Client: The target is an acyl carrier protein from Streptomyces.

Target sequence: MSSSSAQVSALLVNRFGVEADEIQAGTRMSDLDLDSLALVEFTLVAEQEFGVKLSDEEVSPENTVEEIAGLIDAKIAGDKALR

Starting minibinder: SKRVVIDAARKFVDVLEKFADHPKARRARNVLQLIIELLREAGDDDGGEDVRELYRKVLRVVSLLQDEAGPEINDDEFKRVADELDDAVVEALQ

In silico complex, binder last:
Amino acid sequence: MSSSSAQVSALLVNRFGVEADEIQAGTRMSDLDLDSLALVEFTLVAEQEFGVKLSDEEVSPENTVEEIAGLIDAKIAGDKALR
Amino acid sequence: SKRVVIDAARKFVDVLEKFADHPKARRARNVLQLIIELLREAGDDDGGEDVRELYRKVLRVVSLLQDEAGPEINDDEFKRVADELDDAVVEALQ
């Protein structure tokens, strides 16, 4: 379980119309009707929220919410190390 | 330049309004509007990595939209203006 997981779930609920009970263990972005185009919007919003850079190649509809939260945690940790 | 990209993106947004009944065109329009605002907020920082990442996102949006909605839209102006935006961004990334 990543430290950003709750924040990513909240972002999906608040900005992308996802119902909280749709987000389960192993839920993929495609399971939430988020296609590749929606994920471009997600990365823009997430970059603003978390202060990280997310390339479009790092996030796909087949990724789980937990995997994306883990990627964001790694980016946050890496950015602090570079400062 | 960033100004050329913004102008081309606004032109494409105007074209996409004609196809607002297509869900992917609507999403692409909204994403491009957000990117335009972020590019304007970047000010004169025209070559920074933040601006270059926004350019890459524009390319991604155009590519996805043409692949996923282009055949259904099947419109010459859509294709032409999408290509103009793509060209402007590629030039800006050189």

Consultant: All structures and binding outcomes here are computed predictions, with no affinity measurements behind them.

Client: The first trial changes the binder by R27→S + A28→Y. What happens?

Consultant: The predicted effect is neutral. On binder helix 2, R27 lies against target L37 and A38 and forms a salt bridge with E41, whereas serine only grazes L37. Tyrosine covers L37 better than alanine, possibly compensating. The starting design remains the template, the best so far.

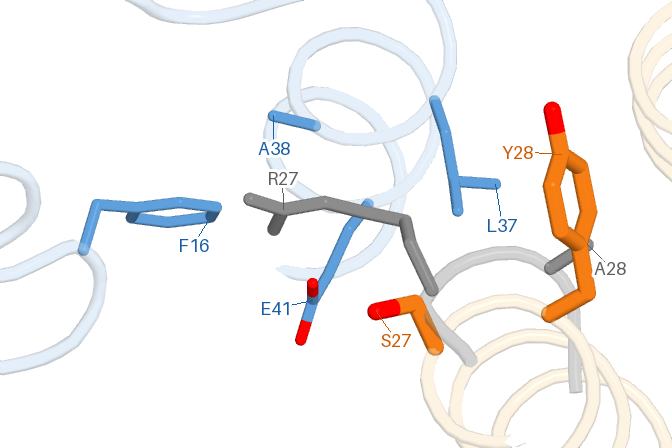
R27→S + A28→Y near target F16, L37, A38 and E41, with old side chains gray, new ones orange and target residues blue. Only one of the repeated predictions is pictured each time, with dashes for its possible hydrogen bonds; the description keeps to bonds found in a majority of the models.

Client: What about K79→R?

Consultant: No real change is predicted. This helix 4 position has no lasting target contact with either side chain.

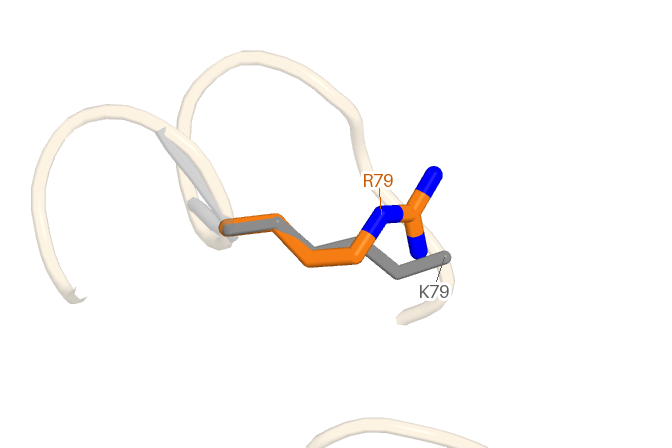
K79→R, with the old binder overlaid on the new pose and no target residue nearby.

Client: And K24→R + A28→E + K57→N + R60→Q?

Consultant: The predicted effect is strongly negative, and the binder can no longer be placed reliably. In the template, K57 on helix 3 rests on target V40 and L44, hydrogen-bonds to T43 and the L54 backbone, and forms salt bridges with E47 and D56. Short, uncharged asparagine is unlikely to replace all that. But binder K24 also pairs with target D35, and binder R60 leans on target V40 and D56, so the blame cannot be assigned.

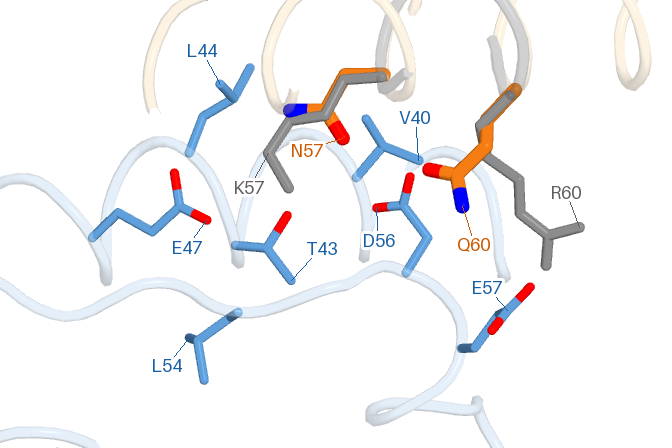
K57→N and R60→Q overlaid on the template's pose, near target V40, T43, L44, E47 and D56.

Client: How does V31→R + L34→V fare?

Consultant: Again the predicted effect is strongly negative, with no trustworthy binding arrangement. Binder V31 normally sits against target E41, and binder L34 against target L44. Arginine might seem a good partner for glutamate, but it may be too bulky here, while valine may fall short of L44.

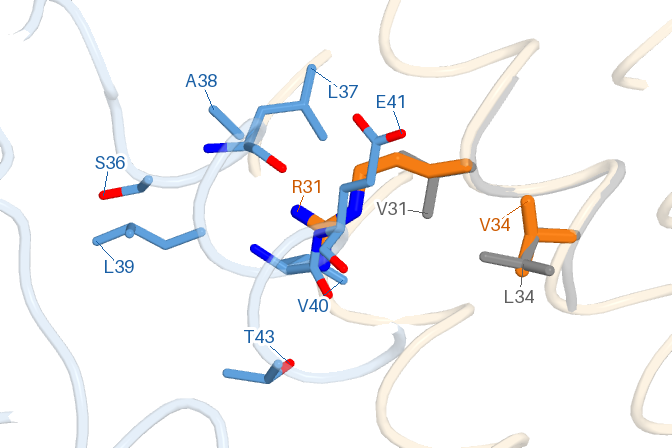
V31→R + L34→V overlaid on the template's pose, near target L37, V40 and E41.

Client: What does L34→I + L54→E + R56→E + E68→W do?

Consultant: Together they are predicted to be neutral. Isoleucine keeps the hydrophobic contact with target L44. Binder E54 trades a faint L44 contact for a salt bridge with target K53, but also approaches acidic E47. Binder E56 brushes target D56, and W68 removes a like charge near target D35 without making a stable contact. The salt bridges from binder D50 to target K53 and binder K57 to target D56 disappear, so gains and losses may cancel.

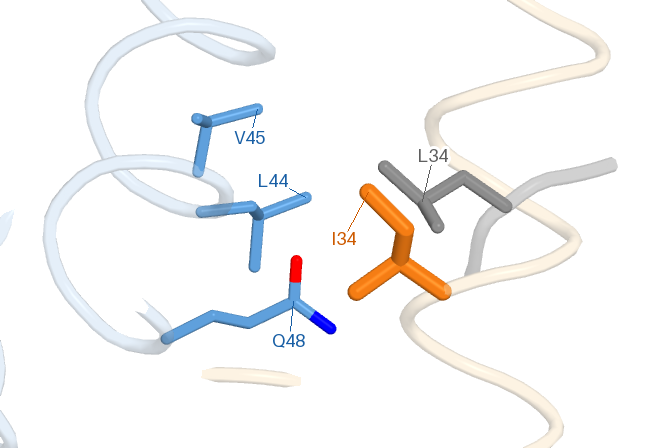
L34→I beside target L44, V45 and Q48.

Client: And R60→K alone?

Consultant: The prediction hardly moves. Lysine keeps the charge but only skims target V40 and D56, suggesting that arginine's closer fit is dispensable.

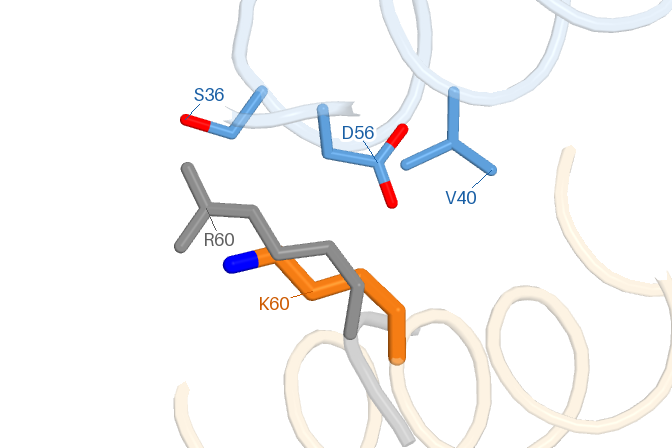
R60→K beside target S36, V40 and D56.

Client: What about A28→S?

Consultant: Its predicted effect is also neutral. Both small side chains just reach target L37, and binder K24 settles against that leucine without evident benefit.

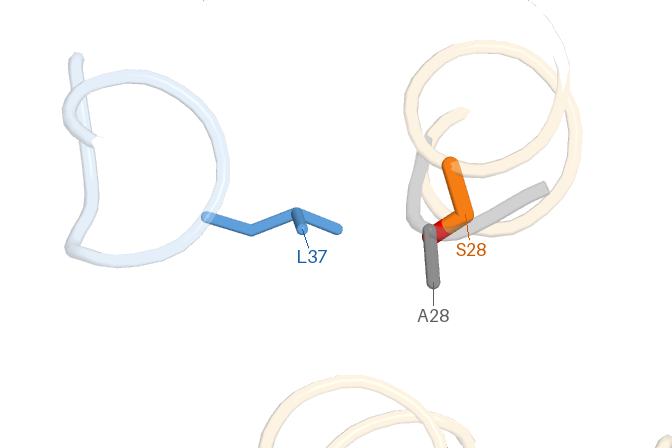
A28→S beside target L37.

Client: How about R27→E + L34→M?

Consultant: The pair makes little predicted difference. Binder E27 gives up the salt bridge and sits near acidic target D35 and E41, yet still covers L37 and A38 and gains a hydrogen bond to the A38 backbone. Methionine maintains the contact with target L44. Apparently position 27 need not be positive.

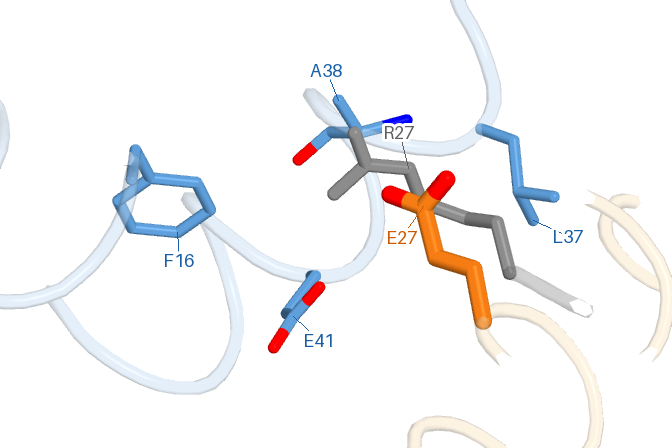
R27→E beside target F16, L37, A38 and E41.

Client: What follows from L38→K?

Consultant: A neutral predicted effect. On helix 2, the leucine rests on target Q48, while lysine lies against target L44 instead, seemingly an even exchange.

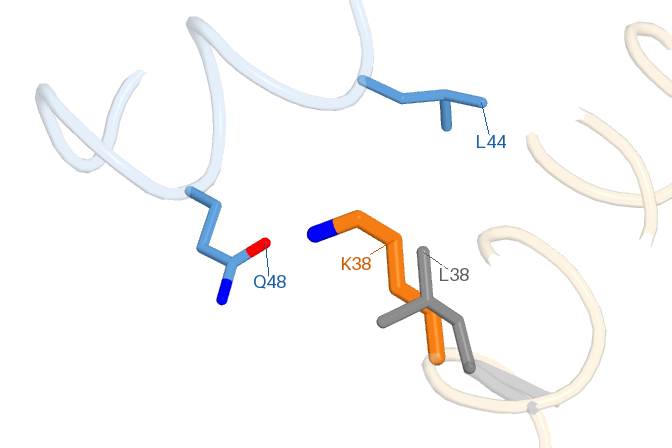
L38→K beside target L44 and Q48.

Client: And D21→E + R40→E + E68→K + V89→A?

Consultant: The predicted effect is negligible. None of the new side chains holds a target contact, and removing binder E68's negative charge near target D35 brings no visible gain. The starting design is still the template.

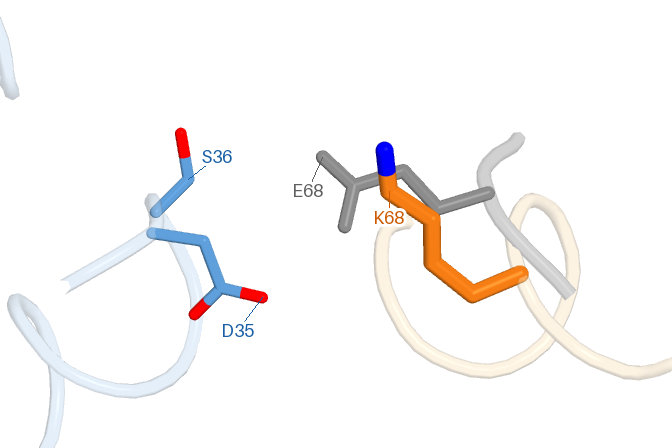
E68→K near target D35 and S36.

Client: What happens with K24→H + R27→L + V31→H + V61→S?

Consultant: Here the predicted effect is strongly negative, leaving the binder's placement uncertain. The mutations remove the side chains that form salt bridges with target D35 and E41, put a ring where V31 fits against E41, and make position 61 polar where it covers target L37 and V40. Any of these could contribute.

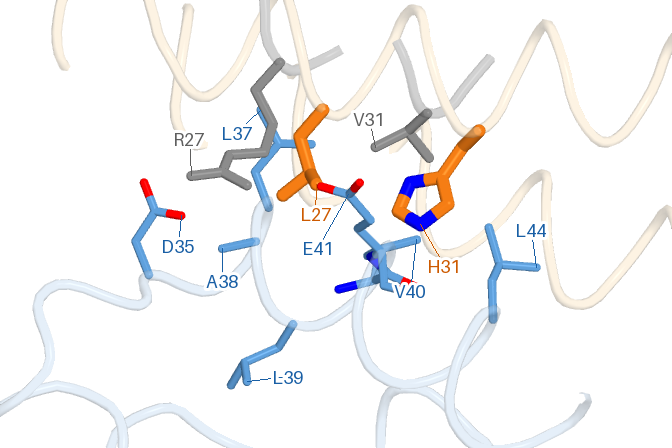
R27→L and V31→H overlaid on the template's pose, near target D35, L37, V40 and E41.

Client: And V31→T + L38→R?

Consultant: The predicted effect is positive, and this becomes the template. Threonine, about the size of valine, keeps the contact with target E41 and adds V40. Arginine still lies against target Q48, but now hydrogen-bonds to it and to the L44 backbone, which leucine's side chain cannot do. Those bonds are a plausible cause, although neither mutation is tested alone.

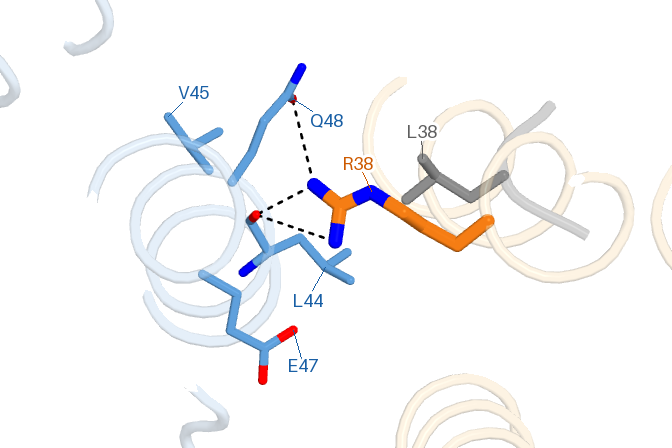
L38→R beside target L44, V45, E47 and Q48.

Client: What does R40→E + V58→A do to that template?

Consultant: Essentially nothing, by prediction. Neither binder position engages the target before or after.

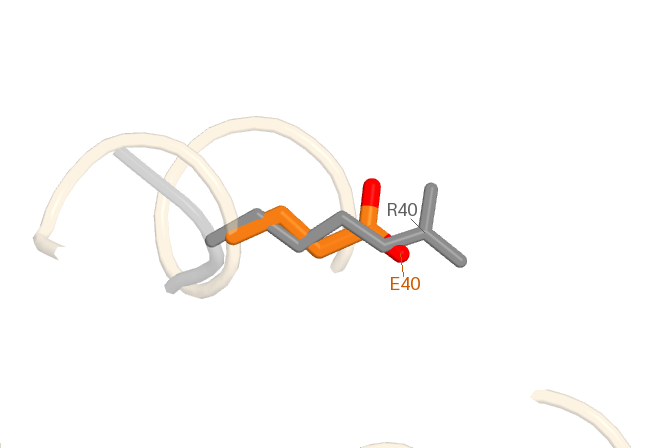
R40→E, with no target residue close enough to show.

Client: How does R27→V + R38→H + L54→E + R60→N fare?

Consultant: Its predicted effect is negative, so the template stays. Binder V27 keeps only target L37, losing A38 and E41. H38 loses both of arginine's hydrogen bonds and scarcely reaches target L44. Binder E54 approaches acidic target E47, this time without a salt bridge, and N60 hydrogen-bonds to target D56 but leaves V40. Since position 27 tolerates other replacements, the loss at 38 is a reasonable suspect, though not an isolated one.

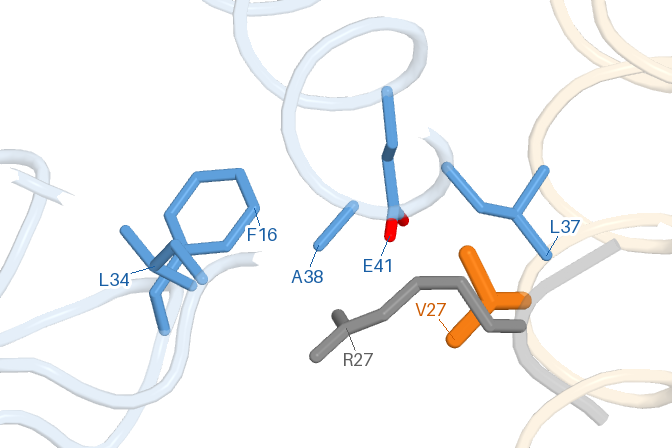
R27→V beside target F16, L34, L37, A38 and E41.

Client: What about E53→H?

Consultant: This mutation has a positive predicted effect and is carried forward. The glutamate on binder helix 3 has no stable target contact, whereas histidine hydrogen-bonds to target E47 and nestles against both E47 and K53. A ring that can donate a hydrogen bond probably suits this spot better than another acid. As the only change, it earns the credit.

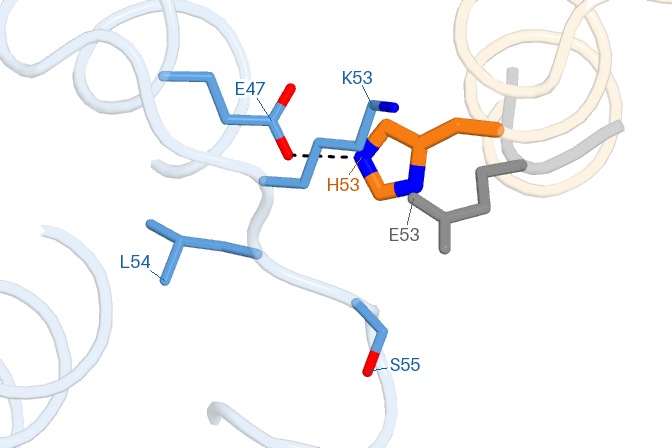
E53→H beside target E47, K53, L54 and S55.

Client: And N30→R + E68→K + D86→R + V89→A?

Consultant: Positive is the predicted effect, and all four enter the template. On helix 2, R30 lies against target E41 and forms a salt bridge where asparagine makes no lasting contact. K68 replaces a like charge with a glancing touch on target D35, while binder positions 86 and 89 stay off the interface. Binder A28 and V61 lose contact with target L37. E68→K and V89→A appear in an earlier neutral trial, which points toward R30, though the added positive charge overall may also help.

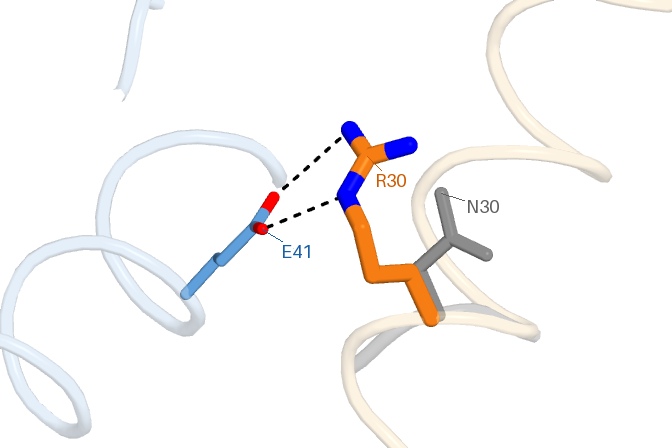
N30→R beside target E41.

Client: What comes of T31→F + L64→I?

Consultant: The predicted effect is negative, and the template is kept. Phenylalanine adds target L44 to threonine's contacts with V40 and E41, while isoleucine preserves leucine's contacts with target S36 and L37. The contacts alone do not explain the decline. Crowding at 31 would fit the earlier setbacks involving arginine and histidine there, but each comes with other mutations.

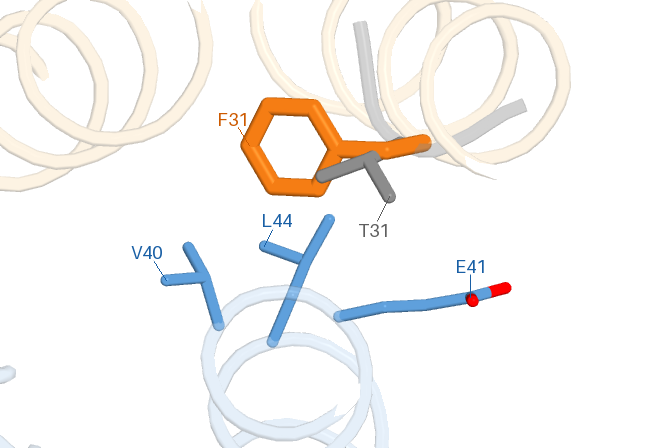
T31→F beside target V40, E41 and L44.

Client: Which design is best overall?

Consultant: The one carrying N30→R + V31→T + L38→R + E53→H + E68→K + D86→R + V89→A. Its predicted binding is far better than the starting design's, and its interface is modelled with confidence.

Final sequence: SKRVVIDAARKFVDVLEKFADHPKARRARRTLQLIIERLREAGDDDGGEDVRHLYRKVLRVVSLLQDKAGPEINDDEFKRVADELRDAAVEALQ

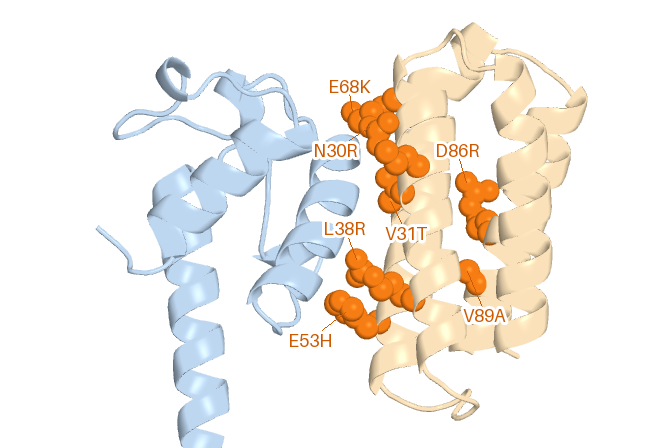
The final complex, with the target pale blue, the binder pale orange and side chains that differ from the start as orange spheres.

Client: So what does this target want from a binder?

Consultant: The predictions favor two helices that cover the target's hydrophobic L37, V40 and L44 and meet the surrounding acids with positive side chains. Binder L34, I35, V61 and L64 supply the nonpolar cover, with isoleucine or methionine tolerated at 34. A compact residue such as threonine suits binder position 31.

Among the polar contacts, binder K24 pairs with target D35, and binder R27 and R30 with target E41, although R27 appears replaceable. Binder K57 has the richest network, reaching target T43, E47 and D56, with binder R60 also resting on D56. Arginine at binder 38 offers hydrogen bonds to target Q48 and the L44 backbone. Histidine at binder 53 engages target E47, while binder D50 pairs with target K53.

The predictions caution against bulky residues at binder 31, shortening R38 or K57, and making V61 polar, though each warning rests on combined mutations. Changes confined to positions away from the interface bring no predicted gain.